# Shaping a minibinder for a NIPSNAP protein

The target is a NIPSNAP domain-containing protein from Mycobacteriales. Its site combines a helix rich in aromatic residues and arginines, neighbouring strands and the C-terminal tail.

Target sequence: MADQRIHIVDRVTTEPGRGRAFADAYLSDYVPQAVRTGMTLDRVLVSPPVWLEDDGNTVTAIWTVSGHEQWWQTAIARRFDAGFADFWDRVEPMVAQRSRSMAATAESVEDLCRV

Starting binder, 74 residues: MRVLSEEELVELLRRLKGGDEEAAIELYDYLVAVYPSEAAGAANFIGGPILEESTEEKALEIGKKLKEIWDESQ

This is the structural model for those sequences.
């Protein structure tokens, strides 16, 4: 059975002193609505692992879906549900930079590229 | 069996930015139907980001990568 897991990785660098507030908002406000689309939250990581006052933290959230079809289903649900855009608008003052990417384990890449 | 041009991909992006959910379905259907099975997953990984957040500039970049995947699969 080939590994079908695709990871969705949010990487957020916060404004100085806002790491804890952003992480709290993400866990309380973003996570429940994202779970309802069918994604599984693996973990939320904070780097460095100390809440900085005079600098920003990087907060990385790692999500899992199974296969390309589930990725598309959840991505479409997020794209056309205003709650996700509303979250990002609300946290914008805390966010210096953010990105989202797809990832997979290195050993599964070739199998995932074949459908 | 036809690969979409860069202009056609940008038009899908414009429809997506305008809230047209049908454009998202068309993009998915294109990626799974047009590419041969040994490359369709790669096409989905490269093309999917058009759905979430893309400027016309990023859509053109993605289109070039999709063409590379197509050319290598022929």
């Amino acid at each position: 059975m080939a590994d079908q897991r695709i990871h969705i990785v949010d990487r957020v660098t916060t404004e100085p002193g806002r790491g804890r507030a952003f992480a709290d908002a993400y866990l309380s406000d973003y996570v429940p609505q994202a779970v309802r689309t069918g994604m599984t939250l693996d973990r939320v990581l904070v780097s460095p692992p100390v809440w900085l006052e005079d600098d920003g933290n990087t907060v990385t959230a790692i999500w899992t879906v199974s296969g390309h079809e589930q990725w598309w289903q959840t991505a479409i649900a997020r794209r056309f549900d205003a709650g996700f855009a509303d979250f990002w608008d609300r946290v914008e003052p805390m966010v210096a930079q953010r990105s989202r990417s797809m990832a997979a384990t290195a050993e599964s890449v070739e199998d995932l590229c074949r459908v | 069996m036809r690969v979409l041009s860069e202009e056609e991909l940008v038009e899908l992006l414009r429809r997506l930015k305008g809230g047209d959910e049908e454009a998202a379905i068309e993009l998915y259907d294109y990626l799974v139907a047009v590419y041969p099975s040994e490359a369709a997953g790669a096409a989905n990984f490269i093309g999917g980001p058009i759905l979430e957040e893309s400027t016309e500039e990023k859509a053109l970049e993605i289109g070039k990568k999709l063409k590379e995947i197509w050319d290598e699969s022929q």

All structures and outcomes here come from computation, with no experimental measurement behind them. Each step compares one substitution with the working design, the best binder so far.

## The central loop and the flanking helices

Step 1. I'd call S37W a heavy loser for predicted binding. Binder Ser37, in the loop before helix 3, makes a backbone-to-backbone hydrogen bond with target Val115. With tryptophan, no reliable complex emerges, perhaps because the loop cannot accommodate the large ring.

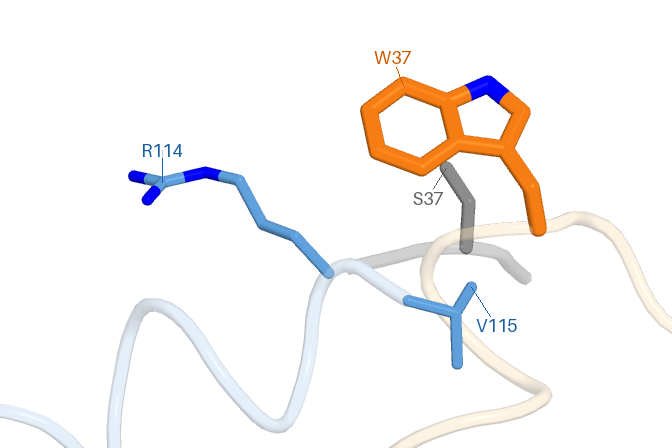
S37W near target Arg114 and Val115, with the old side chain gray, the new one orange and target residues blue. In every panel, a dashed line is a polar contact in that particular model; the text goes by what most predictions agree on, which may be fewer bonds.

Step 2. If L51I is introduced, binding is expected to stay about the same. Leu51, in binder helix 3, rests against target Trp71, Trp72 and Ala75, whereas isoleucine meets Trp72 and Arg79. The two isomers seem to offer comparable packing, and leucine stays.

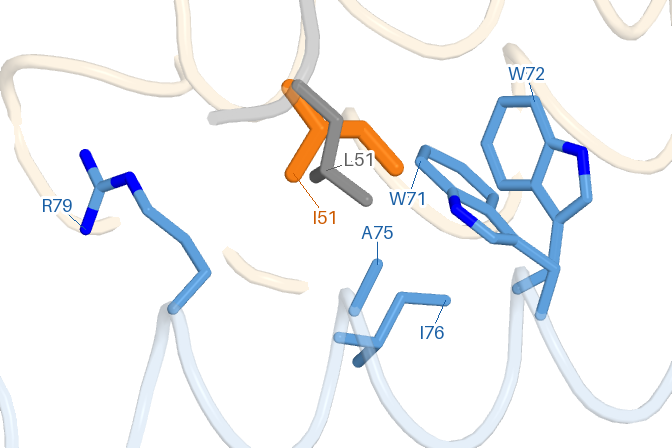
L51I with target Trp71, Trp72, Ala75, Ile76 and Arg79.

Step 3. L16W versus the working design: a large predicted advantage to the working design. Leu16, in binder helix 1, hydrogen-bonds through its backbone to target Arg79. The variant cannot be placed with confidence, suggesting that a bulky ring disturbs this corner.

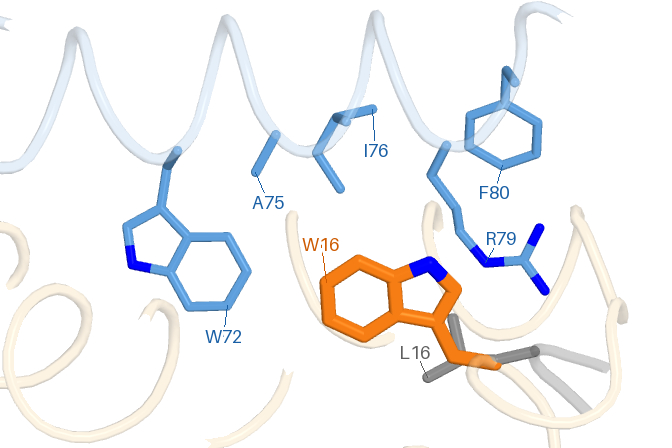
L16W with target Trp72, Ala75, Ile76, Arg79 and Phe80.

Step 4. With L31M, modelled binding worsens. Leu31, in binder helix 2, lies against target Trp72, and the methionine variant has no dependable binding mode. Branched leucine may support the ring better than a flexible chain does.

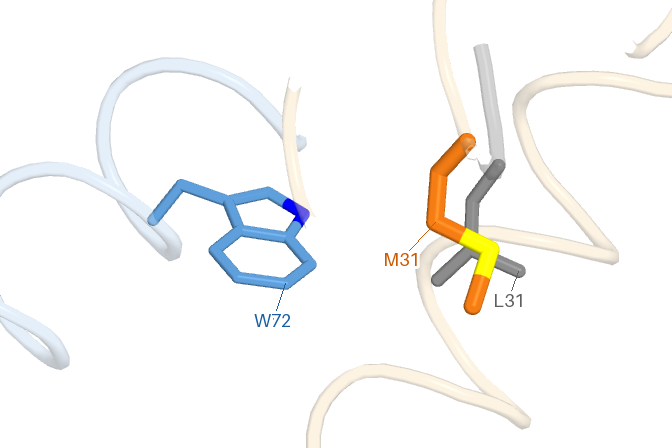
L31M beside target Trp72.

Step 5. I'd call G41I a major loss for computed binding. Gly41, in binder helix 3, shares a backbone hydrogen bond with target Cys113. Isoleucine leaves the docking uncertain, plausibly because a side chain obstructs the close approach of the two backbones.

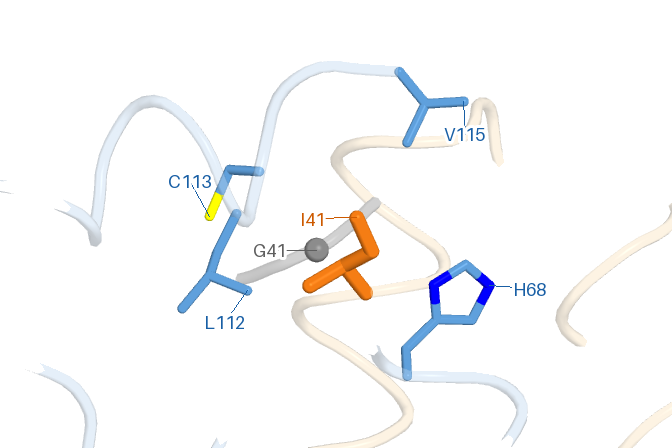
G41I with target His68, Leu112, Cys113 and Val115.

## Along helix 3 and its loops

Step 6. If S54P is introduced, binding is predicted to improve. Binder Ser54, in the loop after helix 3, has no consistent partner, but proline packs against target Arg79 and may also stiffen the loop. Binder Lys17 gains a backbone hydrogen bond to that arginine, and binder Tyr28 gains packing and a hydrogen bond with target His68, although binder Leu51 leaves target Trp71. S54P is carried forward.

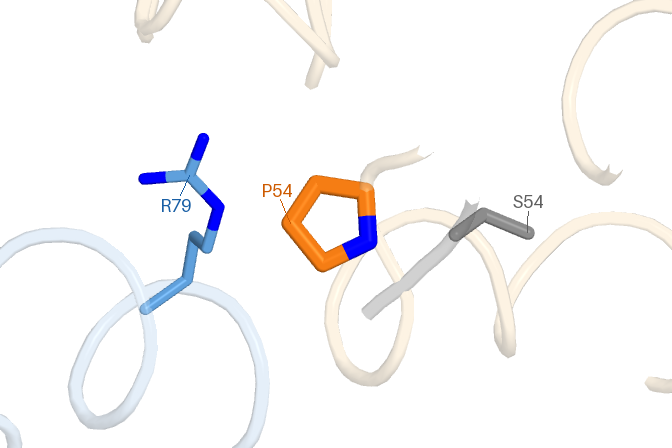
S54P beside target Arg79.

Step 7. N44I versus the working design: the prediction strongly favors the working design. Asn44, in binder helix 3, touches target His68 and Trp72 and hydrogen-bonds to the latter. Isoleucine instead meets target Ile6, Trp71 and Met102, and the binder shifts.

New contacts form, including binder Ala39 and Ala40 against target His68. However, binder Lys17 and Gly41 lose their hydrogen bonds to target Arg79 and Cys113, and binder Tyr28 stops packing against target His68. The shift apparently costs more than it returns.

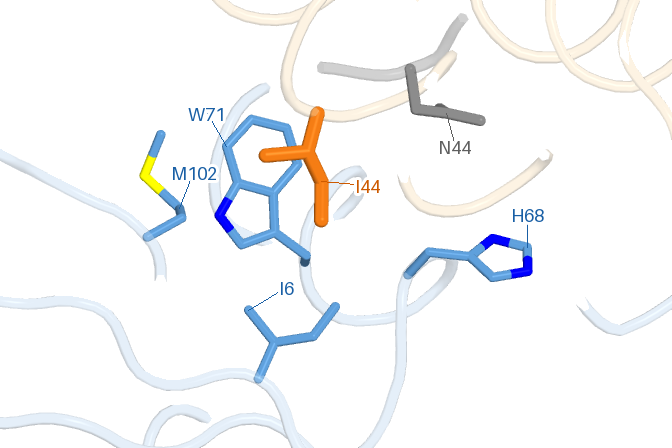
N44I with target Ile6, His68, Trp71 and Met102, the old binder overlaid on the new pose.

Step 8. With S37K, predicted binding holds. Lysine preserves the backbone bond to target Val115, so this contact does not require serine. A flexible chain can presumably move aside where tryptophan could not. Serine is retained.

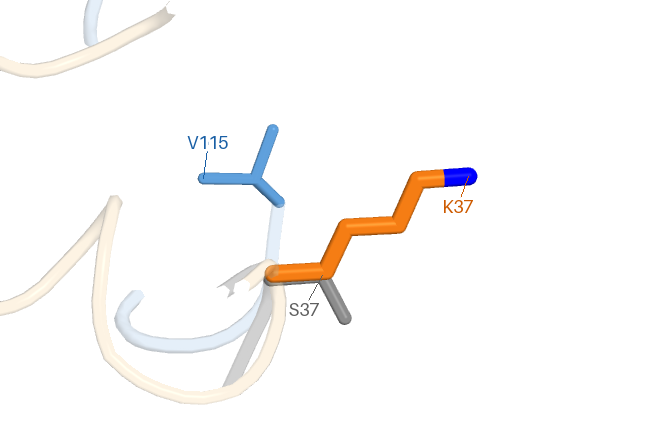
S37K beside target Val115.

Step 9. I'd call L51M a loser for modelled binding. In the working design, Leu51 touches target Trp72, Ala75, Ile76 and Arg79, and methionine keeps all but Trp72. Binder Tyr28 also lets go of target His68, and binder Asn44 loses its backbone bond to target Trp72, while binder Ala24 gains one. Hydrophobicity alone seems insufficient here.

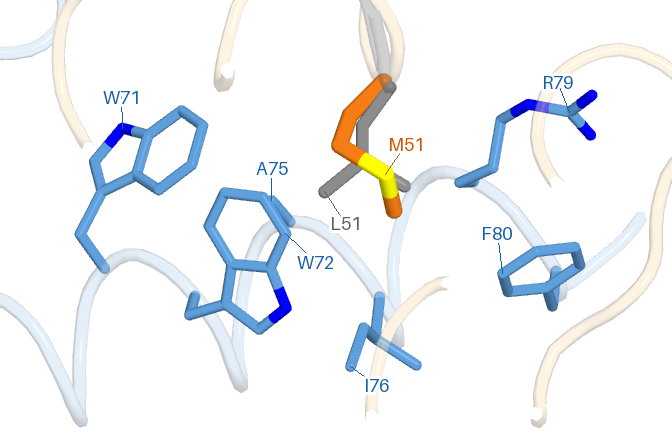
L51M with target Trp71, Trp72, Ala75, Ile76, Arg79 and Phe80.

## The target's aromatic face and tail

Step 10. If Y28I is introduced, binding is expected to weaken sharply. Tyr28, in binder helix 2, lies across target His68, Glu69 and Trp72 and hydrogen-bonds to the histidine. Isoleucine has neither the ring nor the hydroxyl, which may explain why no convincing complex forms.

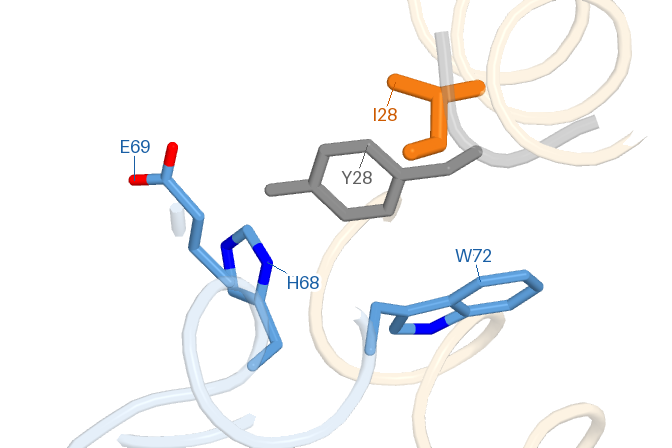
Y28I with target His68, Glu69 and Trp72, the variant overlaid on the earlier design's pose.

Step 11. L51F versus the working design: predicted advantage to the working design. Phenylalanine keeps leucine's partners and adds target Trp71. Yet binder Glu52 loses that tryptophan, and binder Pro54 loses target Arg79. The larger ring appears to gain contact at its neighbours' expense.

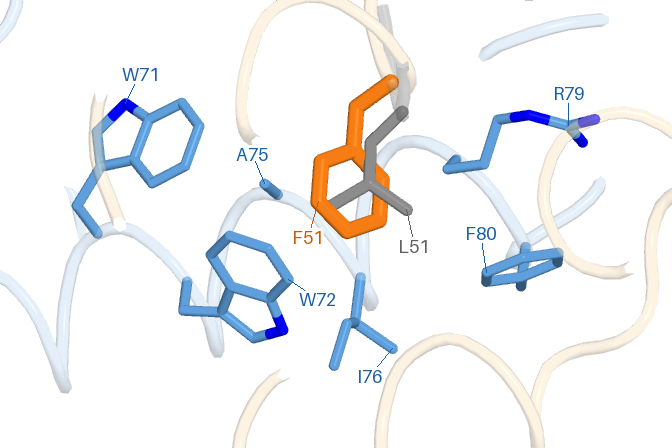
L51F with target Trp71, Trp72, Ala75, Ile76, Arg79 and Phe80.

Step 12. With G41A, computed binding worsens greatly. The arrangement that bonds binder Gly41 to target Cys113 gives way to an uncertain one. Alanine usually suits a helix better than glycine, but here even a methyl group seems to interfere.

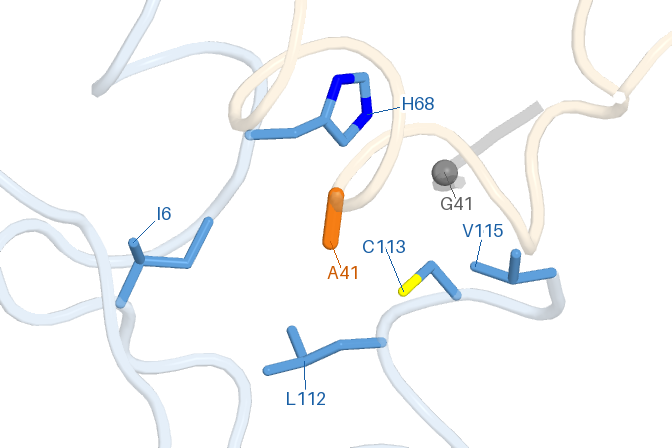
G41A with target Ile6, His68, Leu112, Cys113 and Val115.

## The helix 1 edge and the helix 3 core

Step 13. I'd call L16I a winner for predicted binding. Both residues make the same backbone hydrogen bond to target Arg79, so the contacts do not explain the gain. L16I joins S54P in the working design.

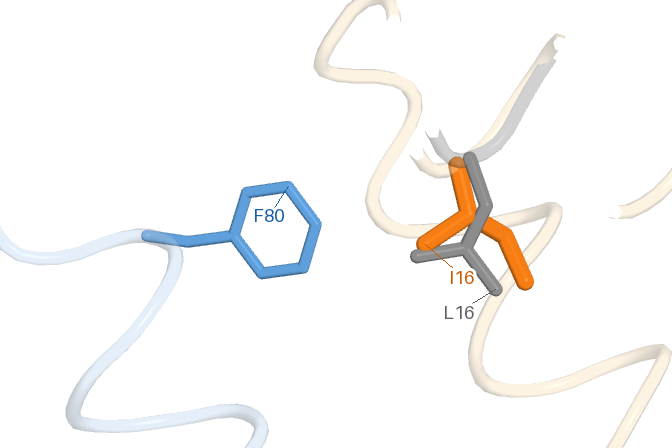
L16I near target Phe80.

Step 14. If L51Q is introduced, binding is predicted to fall steeply. Binder Leu51 now touches target Trp72, Ala75, Ile76, Arg79 and Phe80, whereas the glutamine variant finds no trustworthy placement. Burying an amide against this largely nonpolar patch would probably leave its hydrogen-bonding groups unsatisfied.

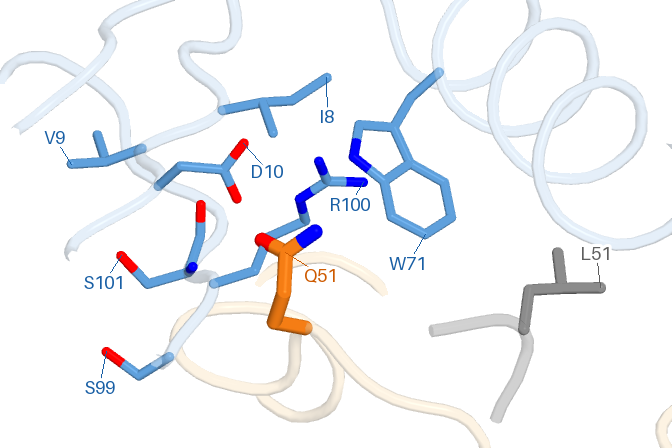
L51Q with target Ile8, Val9, Asp10, Trp71, Ser99, Arg100 and Ser101, the variant overlaid on the earlier design's pose.

Step 15. G18D versus the working design: a computed tie. Gly18, in binder helix 1, only grazes target Arg79, and aspartate does likewise. The added negative charge forms no salt bridge with the arginine, and glycine stays.

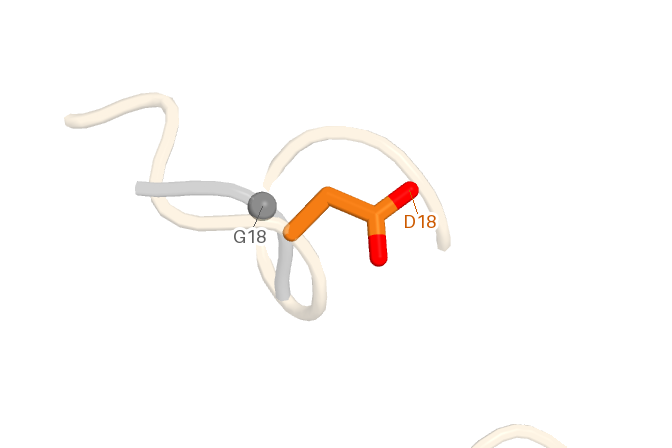
G18D, with no target residue close enough to draw.

Step 16. With G41M, modelled binding worsens. Methionine packs against target His68, Cys113 and Val115, but glycine's backbone bond to Cys113 disappears. Binder Ser37 and Ala40 also lose hold of target Val115. Flexibility may make methionine less damaging than alanine or isoleucine, yet its packing does not seem to replace the backbone pairing.

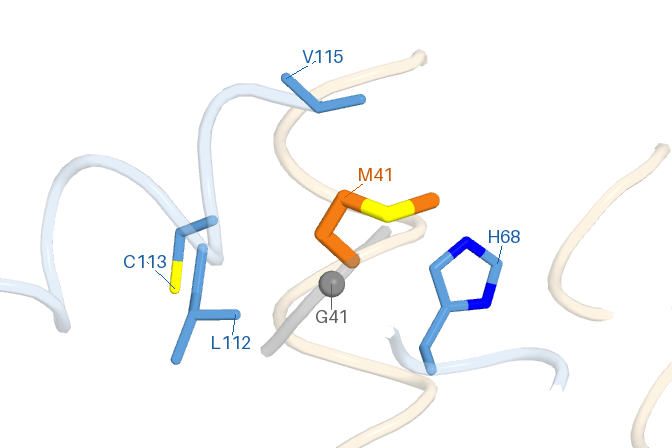
G41M with target His68, Leu112, Cys113 and Val115.

Step 17. I'd call K17W a loss for expected binding. The backbone bond from this position in binder helix 1 to target Arg79 survives, so the contacts leave the decline unexplained.

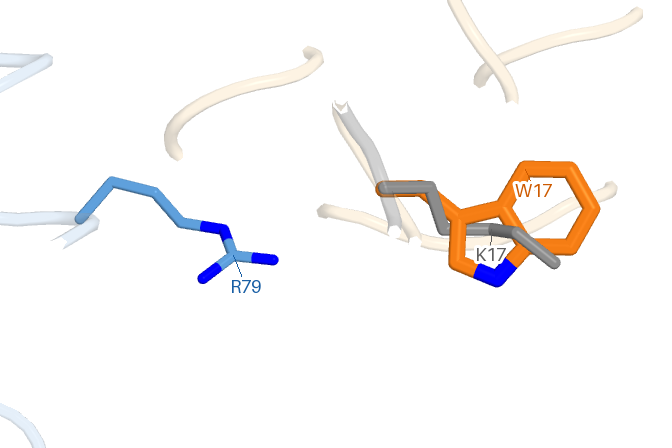
K17W beside target Arg79.

Step 18. If N44I is introduced into the present working design, binding is predicted to improve. Isoleucine gives up asparagine's hydrogen bonds to target Trp72 but stays against target His68 and Trp72, whose ring faces suit a nonpolar neighbour. Binder Ala24 gains a backbone bond to target Trp72 while losing contact with Phe80, and binder Ser37 adds a hydrogen bond to the backbone of target Val115. N44I is kept.

The same substitution shifted the binder and ranked far worse in step 7, and the two backgrounds differ only by L16I. Binder Ile16 may help hold the original orientation, letting Ile44 pack in place. A substitution's outcome can therefore depend on the rest of the sequence.

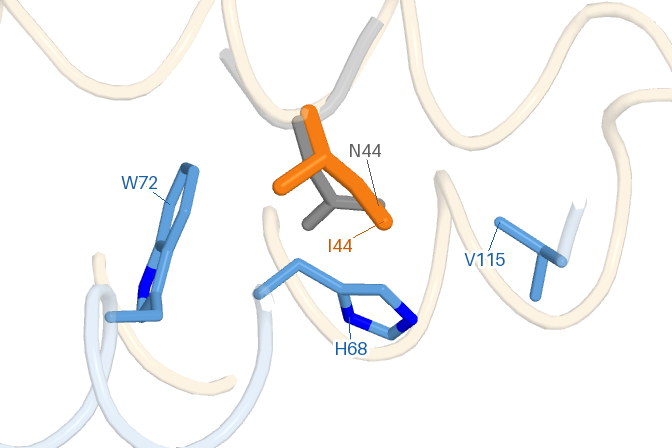
N44I with target His68, Trp72 and Val115.

## The whole interface

The best design overall carries L16I, N44I and S54P. Its predicted binding ranks far above that of the start, and its interface is modelled with confidence.

Final sequence: MRVLSEEELVELLRRIKGGDEEAAIELYDYLVAVYPSEAAGAAIFIGGPILEEPTEEKALEIGKKLKEIWDESQ

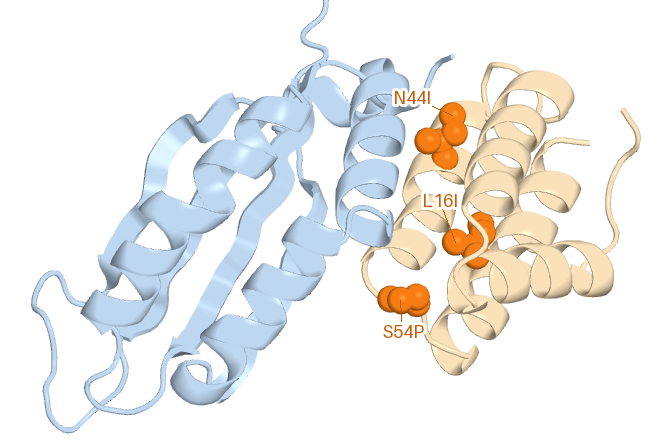
The final complex, with the target pale blue, the binder pale orange and the side chains changed from the start as orange spheres.

At the target's tail, the predictions favor close backbone pairing. Binder position 41 wants glycine opposite target Cys113, while position 37 accepts serine or lysine opposite target Val115.

Along the target's helix, they favor carefully fitted packing. Binder Tyr28 offers a ring and a hydrogen bond to target His68, and leucine suits binder positions 31 and 51, with isoleucine a match at 51 in the starting background. Proline at 54 reaches target Arg79. Isoleucine is favored at 16, and at 44 only with Ile16 present.

Other contacts went untested. Binder Phe45 nestles among target Ile6, His68, Met102, Leu112 and Cys113, binder Glu21 lies against target Ile76 and Phe80, and binder Glu52 forms a salt bridge with target Arg78.

In the binder, the predictions argue against tryptophan at 16, 17 or 37, isoleucine at 28, methionine at 31, adding a side chain at 41, and methionine, phenylalanine or glutamine at 51. They give little reason to pursue extra packing when it displaces neighbouring contacts or backbone hydrogen bonds.